# Fitting a helical minibinder to an ADP-ribosyl hydrolase

How does a small helical protein hold a surface made largely of loops and polar groups? Every polar atom it covers gives up contact with water and needs a new partner, while the scattered nonpolar side chains need a close fit. That is the problem at this site on ADP-ribosyl-(dinitrogen reductase) hydrolase from Xanthomonadaceae.

The target sequence: MVYIHSTARRNGPGIVSKEFKISAKVLEKLREKHGVSREEVHEAFLNRTGPMFSDDREDHRTDPPTMWFCSVTDRNRILKVLYVEREDFFYIKSAYCPTDGSDDLYVKLCAREGVTISLP

The starting binder, 72 residues long: NMTPDEKQFKQSFDNLAPNLRKVPGATEADIATLEAAYLKYLEKLKSGEMSASDTVAELRQAYIAIRRAKRQ

The predicted pose of the binder on its target:
């Protein structure tokens, strides 16, 4: 099993403290490739109960770092959300229902931070 | 003293309640409603009627319902 390193951030759980932006190009990808709406991304931020982690895999490192978390929509759909935090906004890079085990990884990373969460 | 499952469920409440306090229009009555849901499902968790994951899911649904009622 390949271990993926991620570093937790200490932003509070659940409530979006900063507005988010999704470019037209990213929103088209979310809709067409992933079947994810802007409303679902907003719900995922509102419903988040665990921390946000940086994506610090060697071939994905950026400045500022890509942040990610798993959450659920109001209709209990699991979403992985990837974004970059800047001074003014969270800039959404992607959001999709994870099929690669990222949901299980998120639960394990949360547990390492002393946070127990449940995903559908 | 709390079991690990009860700690997990309480942590879910402890995460959601502060979020509800920040919702525009939320009142202490809304917080009390969420707490009442927590206590109800806690009893079902203790009796074995519900699993920890089921109680977390039901509490989340209660939170969502309260939150959406504040948006008109």
């Amino acid at each position: 099993m390949v271990y993926i390193h991620s570093t937790a951030r200490r932003n509070g759980p659940g409530i979006v403290s900063k507005e988010f932006k999704i470019s037209a190009k990213v929103l088209e990808k979310l809709r067409e490739k992933h079947g994810v709406s802007r409303e679902e991304v907003h719900e995922a931020f509102l419903n988040r109960t665990g921390p946000m982690f940086s994506d610090d895999r060697e071939d994905h490192r950026t400045d500022p770092p890509t942040m990610w978390f798993c959450s659920v929509t109001d209709r209990n759909r699991i979403l992985k959300v990837l974004y970059v935090e800047r001074e003014d906004f969270f800039y959404i890079k992607s959001a999709y229902c994870p099929t690669d085990g990222s949901d299980d990884l998120y639960v394990k990373l949360c547990a390492r931070e002393g946070v127990t969460i449940s995903l559908p | 003293n709390m079991t690990p499952d009860e700690k997990q469920f309480k942590q879910s409440f402890d995460n959601l309640a502060p979020n509800l306090r920040k919702v525009p229009g939320a009142t202490e009555a809304d917080i009390a409603t969420l707490e009442a849901a927590y206590l109800k499902y806690l009893e079902k968790l203790k009796s074995g009627e519900m699993s920890a994951s089921d109680t977390v899911a039901e509490l989340r649904q209660a939170y969502i319902a309260i939150r959406r009622a504040k948006r008109q």

All structures and binding effects here are computed predictions, not laboratory measurements. Each trial makes its swaps in the best design so far and is compared with that design. Residues belong to the binder unless marked as the target's.

## 1. Q8Y/Q11L

In helix 1, Q8 and Q11 both rest against target T116, and Q11 hydrogen-bonds to the backbone of target G114 and T116. Does the binder attach better after Q8Y/Q11L?

No, it is predicted to attach less well, and no reliable pose emerges. Leucine's side chain cannot form those hydrogen bonds, though the bulky tyrosine may share the blame.

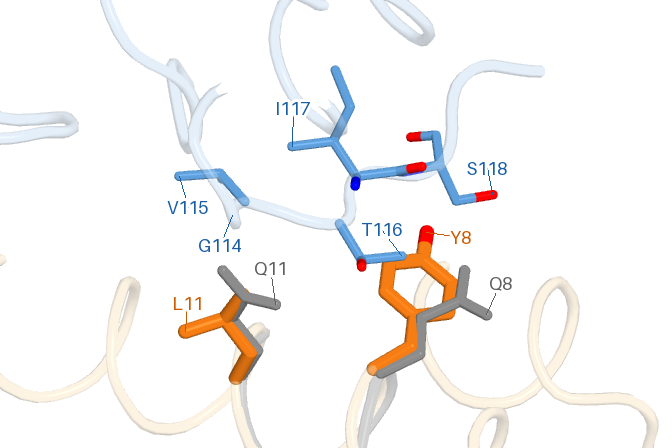
Q8Y/Q11L is laid onto the earlier pose beside target G114 to S118, with old side chains gray, new ones orange and target residues blue. Each close-up shows one of several predicted models, with close polar atoms joined by dashes; the text goes by what most predictions agree on, which may be fewer bonds.

## 2. P24E/R60Y

P24 lies in a loop without lasting target contact. R60, in helix 3, touches target V72 and hydrogen-bonds to target N76 and the backbone of target S118. Does P24E/R60Y retain, exceed or fall short of the starting design's binding?

It falls far short in the prediction, with no dependable placement. Tyrosine probably cannot reproduce arginine's flexible reach and multiple hydrogen-bond donors, although the loop swap may also matter.

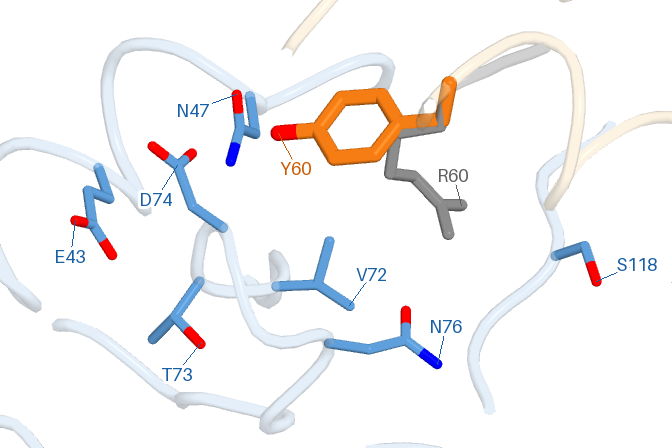
R60Y is overlaid on the earlier pose near target V72, N76 and S118.

## 3. Q11Y/N19Q

Q11 bonds to the target backbone at G114 and T116, while N19, further along helix 1, touches target G14. Could Q11Y/N19Q cost the binder some grip?

No, the modelled grip stays about as before. The binder shifts, Y11 meets target P51 and V115, and Q19 grazes target L46. New contacts from Q8 to target G114 through T116 may offset the lost bonds. The starting design stays.

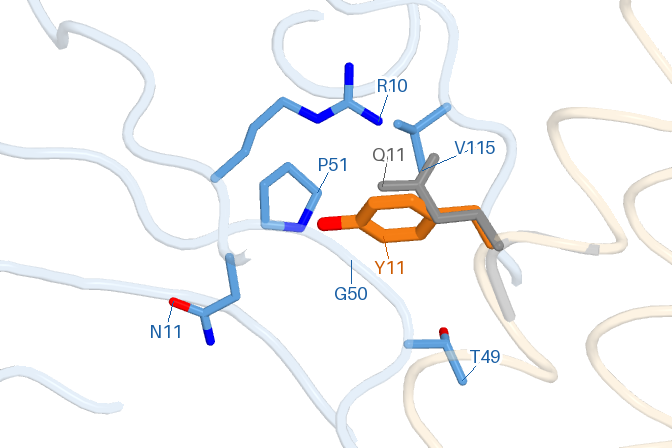
Q11Y appears near target P51 and V115, with the old binder laid onto the new pose.

## 4. P18D

P18 sits within helix 1 and has no steady partner on the target. What is the verdict on P18D: a gain in affinity, or a loss?

A large predicted gain, and P18D is carried forward. D18 has no steady partner either, so direct contact does not explain it. Proline lacks the backbone hydrogen that a helix uses for bonding, and removing it plausibly steadies the helix that presents the neighboring side chains.

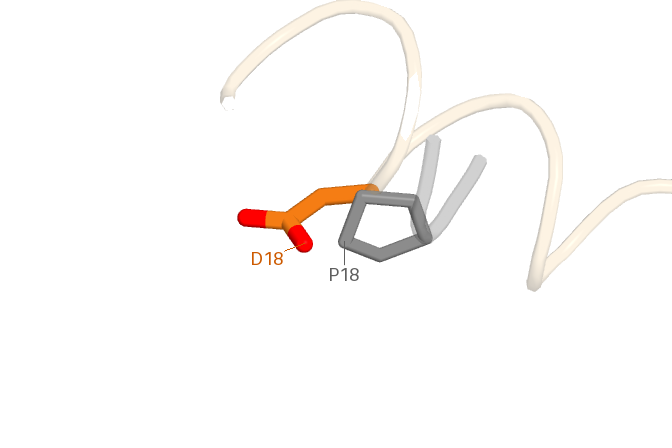
P18D is shown with no target residue near enough to draw.

## 5. N19Q/K22R

In helix 1, N19 and K22 now both touch target I15, and N19 hydrogen-bonds to the backbone of target R48. Does N19Q/K22R damage binding?

It does; predicted binding suffers greatly. R22 keeps the contact with target I15, but Q19 moves to target P13 and G14 and loses the hydrogen bond. Q61 also loses its bond to the backbone of target D74. The longer amide may fit this pose poorly, but N19Q was tolerated in trial 3, so the blame is uncertain.

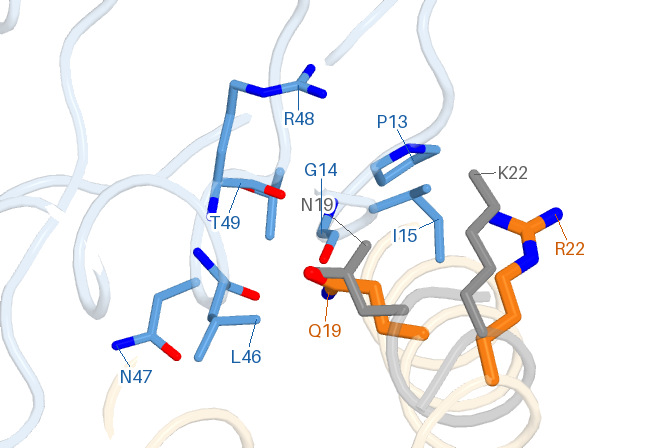
N19Q/K22R is shown with target P13, G14, I15 and R48.

## 6. S53Q/Y63M

In helix 3, S53 makes no regular contact, while Y63 touches target N47 and hydrogen-bonds to the backbone of target L46. Is binding tighter, looser or the same with S53Q/Y63M?

About the same, as computed, so neither swap is kept. In a shifted pose, Q53 reaches target T116 and M63 lies against target L46. These gains may be cancelled by losses at Q11, N15 and N19.

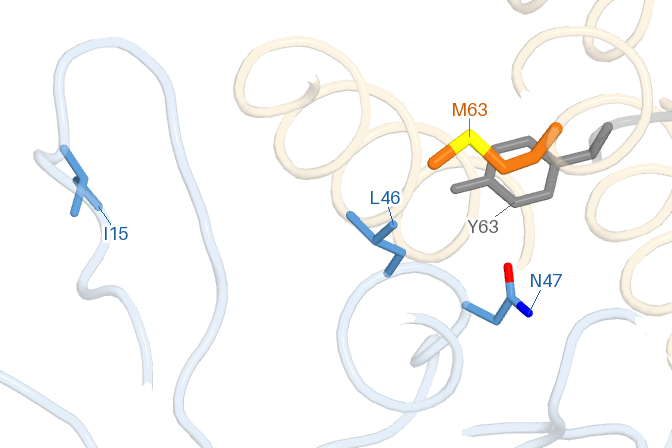
Y63M is shown beside target I15, L46 and N47.

## 7. Y63F/I64N

Y63 bonds to the backbone of target L46, and its neighbor I64 rests on target N47 and D74. Does Y63F/I64N help the binder attach?

No, it is predicted to attach far less well and finds no convincing pose. Phenylalanine removes a hydroxyl, and asparagine replaces a nonpolar packing surface with an amide. Since trial 6 tolerated losing the hydroxyl, I64N is the likelier cause.

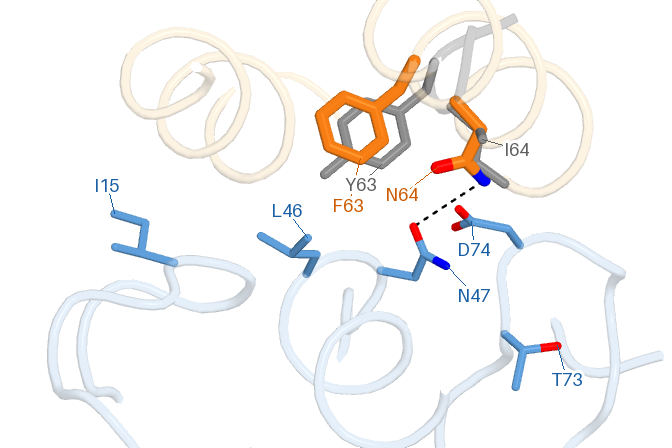
Y63F/I64N is shown near target L46, N47 and D74.

## 8. A29E/R67V

A29, in helix 2, has no consistent target contact. R67, in helix 3, lies along target L46, hydrogen-bonds to target N47 and forms a salt bridge with target D74. Does A29E/R67V match, exceed or fall short of the best design so far?

Its computed binding falls far short, and its placement is uncertain. Valine seems too short and nonpolar to take over arginine's roles, though this pair does not isolate it.

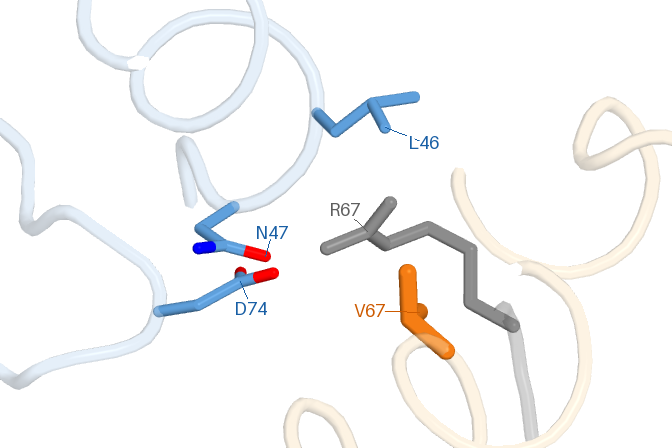
R67V is shown with target L46, N47 and D74.

## 9. Q8S/S53Q

Q8 leans on target T116, while S53 has no steady partner. Could Q8S/S53Q loosen the grip?

No, the predicted grip tightens, and both swaps are carried forward. S8 hydrogen-bonds to the backbone of target T116, and Q53 and A52 settle against that same residue. The pose shifts, giving up some contacts at Q11, N15 and N19. The small serine may let both helices close around this target loop, but neither swap can take sole credit.

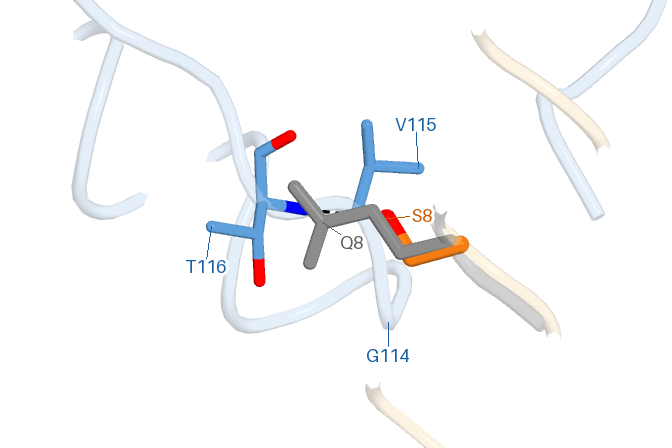
Q8S appears beside target G114, V115 and T116, with the old binder laid onto the new pose.

## 10. R60Y/R67K

R60 touches target V72 and bonds to the backbone of target S118, while R67 engages target L46, N47 and D74. Does R60Y/R67K gain or lose affinity?

It loses a great deal of predicted affinity, leaving no trustworthy pose. Lysine keeps the charge at position 67, but both positions lose arginine's broad hydrogen-bonding tip, which probably unseats helix 3.

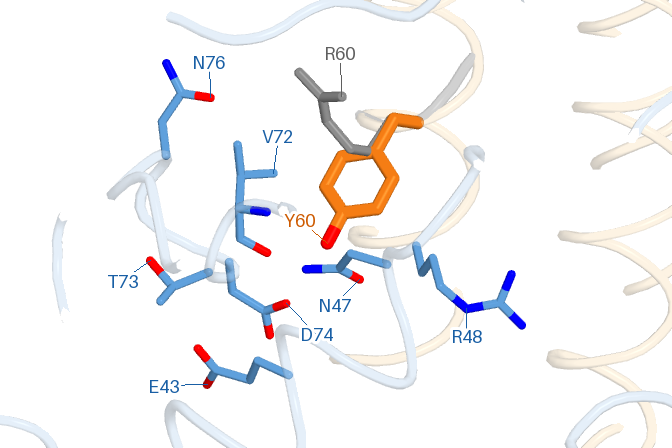
R60Y is overlaid on the earlier pose near target N47, V72 and N76.

## 11. R67V

R67 still joins target L46, N47 and D74. Does R67V alone damage binding?

It does; modelled binding suffers severely. V67 makes no lasting contact, and R68 loses its salt bridges to target E43 and D74. R71 picks up those partners without rescuing the design. This single swap suggests that position 67 needs reach and a polar tip.

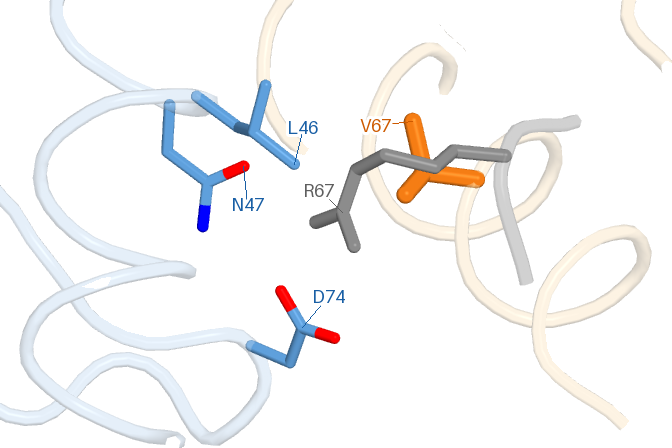
R67V is shown beside target L46, N47 and D74.

## 12. D18L/R60E

D18 has no steady target contact, whereas R60 spans target V72 and S118. Tighter, looser or the same with D18L/R60E?

Far looser, by prediction. The binder adopts a different pose, where E60 forms a salt bridge with target R77 and touches target C97, and L18 remains unengaged. Glutamate cannot donate arginine's hydrogen bond, which may explain the move, though losing D18 could contribute.

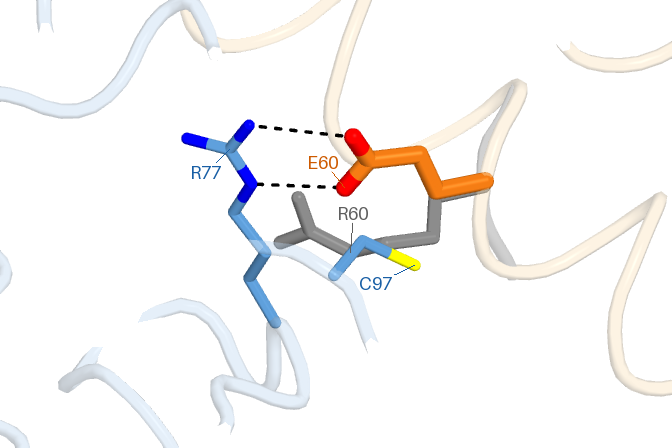
R60E appears with target R77 and C97, with the old binder laid onto the new pose.

## 13. Q11W/V56Y

Q11 now only brushes target V115, and V56, in helix 3, rests on target S118. Does the binder attach better with Q11W/V56Y?

No, it is expected to attach far less well. W11 covers target V115 and T116, and Y56 still meets target S118, but the binder shifts, and S8 and A52 lose their links to target T116. The large rings probably disrupt a close fit.

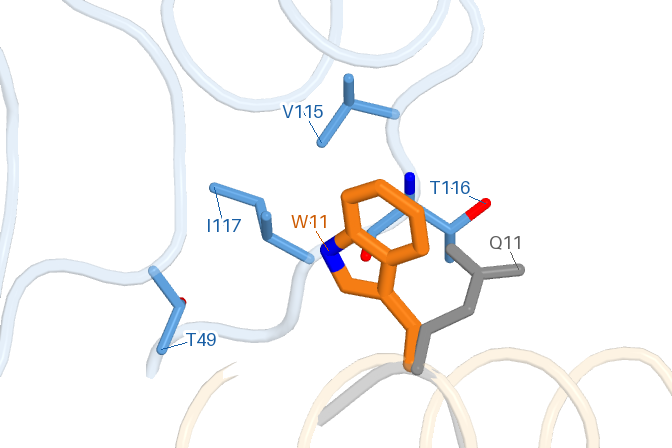
Q11W appears near target V115 and T116, with the old binder laid onto the new pose.

## 14. S8F/R60Y

S8 and R60 bond to the target backbone at T116 and S118, respectively. Does S8F/R60Y retain, exceed or fall short of the current binding?

It falls far short in the prediction, without a settled pose. Both backbone bonds are plausibly lost. Every variant with R60Y has fared badly, though always alongside another swap.

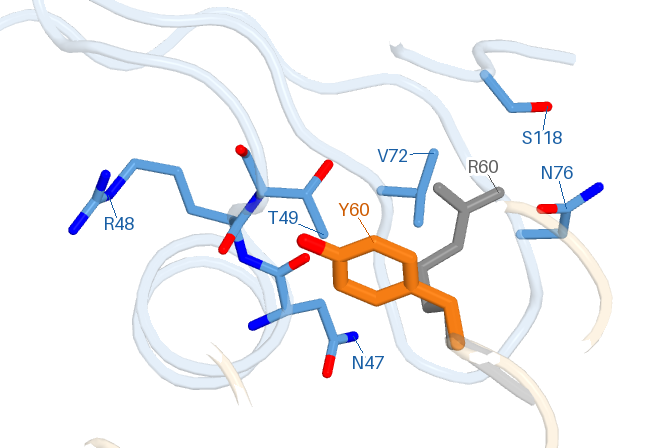
R60Y is overlaid on the earlier pose near target N47, V72 and S118.

## 15. T33K/Y63M

T33, in helix 2, has no regular target partner. Y63 touches target L46 and N47 and bonds to the former's backbone. Could T33K/Y63M cost some grip?

No, the computed grip tightens, and both swaps are kept. M63, V23 and N19 gather around target L46, and N19 gains a bond to the backbone of target F45, while I64 and R68 shed some contacts. Flexible methionine may let this cluster form. Still, Y63M brought no gain in trial 6's pairing, and K33, despite lacking steady contact, could help indirectly.

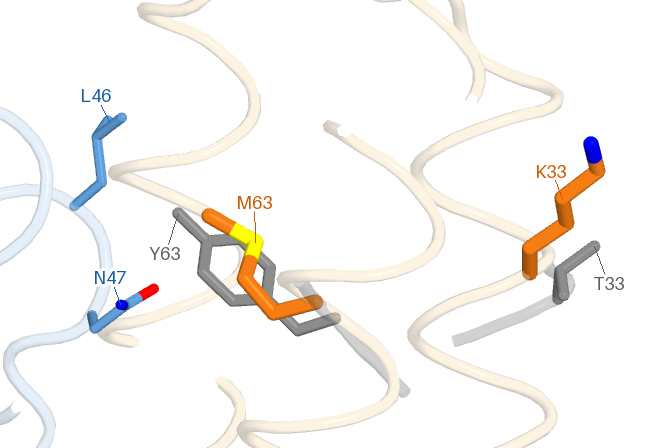
T33K/Y63M is shown with target L46 and N47.

## 16. D18I/N19L

D18 remains without a partner, while N19 touches target L46 and hydrogen-bonds to the target backbone at F45 and L46. Does affinity rise or fall with D18I/N19L?

Predicted affinity falls sharply. In a shifted pose, I18 touches target P13, and L19 meets target P13, G14, N47 and T49. The backbone bonds from positions 8, 15 and 19 disappear, and added nonpolar contact apparently cannot replace them.

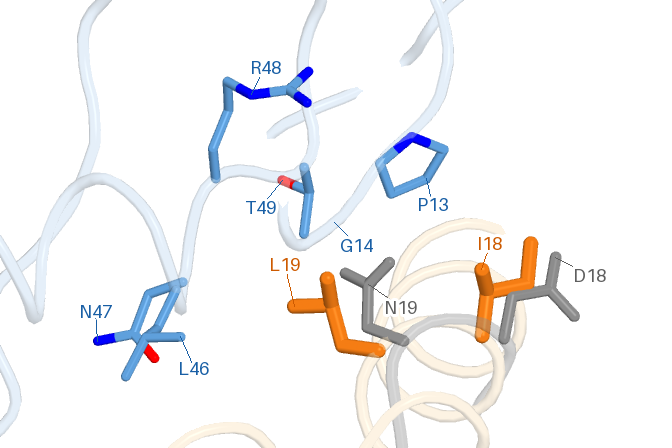
D18I/N19L appears near target P13, G14, N47 and T49, with the old binder laid onto the new pose.

## 17. S8D

S8 hydrogen-bonds to the backbone of target T116. Does S8D harm binding?

It does; predicted binding suffers. D8 keeps a bond to that backbone, touches target V115 and adds a salt bridge to target R10, but V56 loses contact with target I117 and S118. The bridge may not repay the lost packing and the cost of stripping water from a charge.

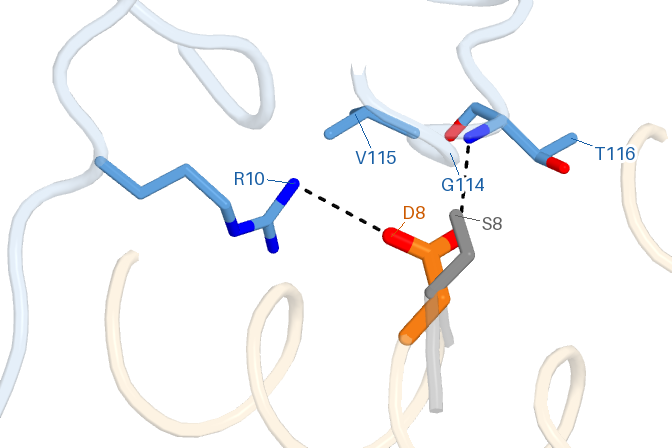
S8D is shown with target R10, V115 and T116.

## 18. S12N/R67Y

S12, in helix 1, touches target T49, and R67 holds target L46, N47 and D74. What is the verdict on S12N/R67Y: tighter, looser or the same?

About the same in the prediction, so neither swap is kept. N12 bonds to the target backbone at T49 and T116. Y67 reaches all of arginine's partners and hydrogen-bonds to target N47 and D74, while R68 supplies a salt bridge to target D74. Tyrosine seems to offer the reach and polarity that valine lacks, though N12 may be masking a loss.

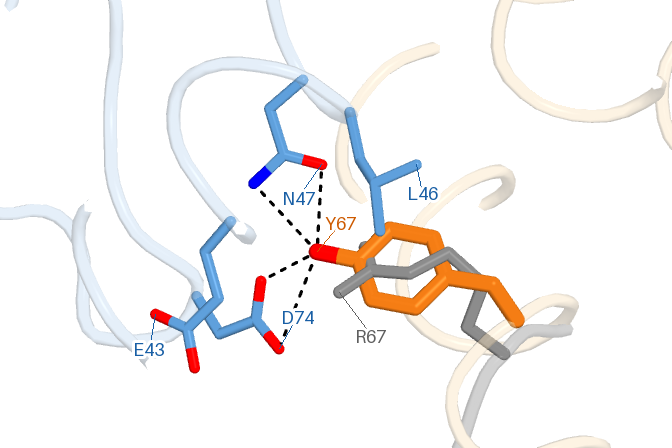
R67Y is shown with target E43, L46, N47 and D74.

## What this target wants

The best design overall comes from trial 15. It carries Q8S/P18D/T33K/S53Q/Y63M and is predicted to bind far better than the start.

Its sequence: NMTPDEKSFKQSFDNLADNLRKVPGATEADIAKLEAAYLKYLEKLKSGEMSAQDTVAELRQAMIAIRRAKRQ

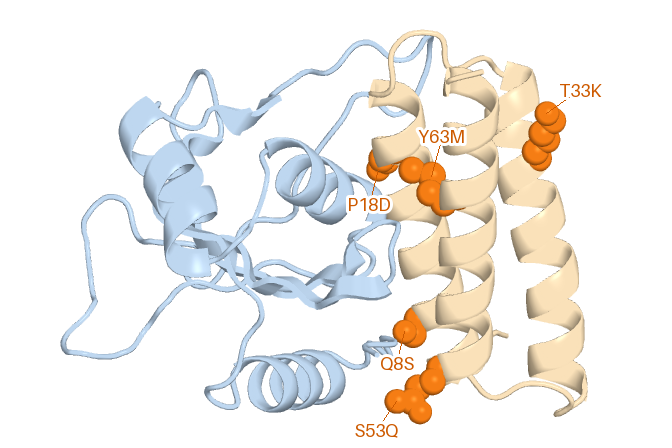
The final complex shows the target in pale blue and the binder in pale orange, with side chains that differ from the start as orange spheres.

In helix 1, the predictions favor small, neutral, polar side chains that bond to the target backbone: S8 to target T116, N15 to target T49, and N19 to target F45 and L46. They strongly favor aspartate over proline at position 18, probably for the sake of the helix.

Around these bonds they favor close packing: L16 on target N47 and T49, V23 and M63 on target L46, A52 and Q53 on target T116, V56 on target I117 and S118, and I64 on target D74. Helix 3 also does best with long side chains ending in hydrogen-bond donors. R60 reaches the backbone of target S118, and R67 reaches target N47 and D74, a role tyrosine may also fill.

The predictions argue against valine at position 67 and aspartate at 8. On the less certain evidence of paired swaps, they also disfavor replacing R60, or introducing asparagine at 64, leucine at 19, aromatic rings at 8, or large rings at 11 and 56 together. A new contact seems to be worth little here if it displaces a well-fitted one.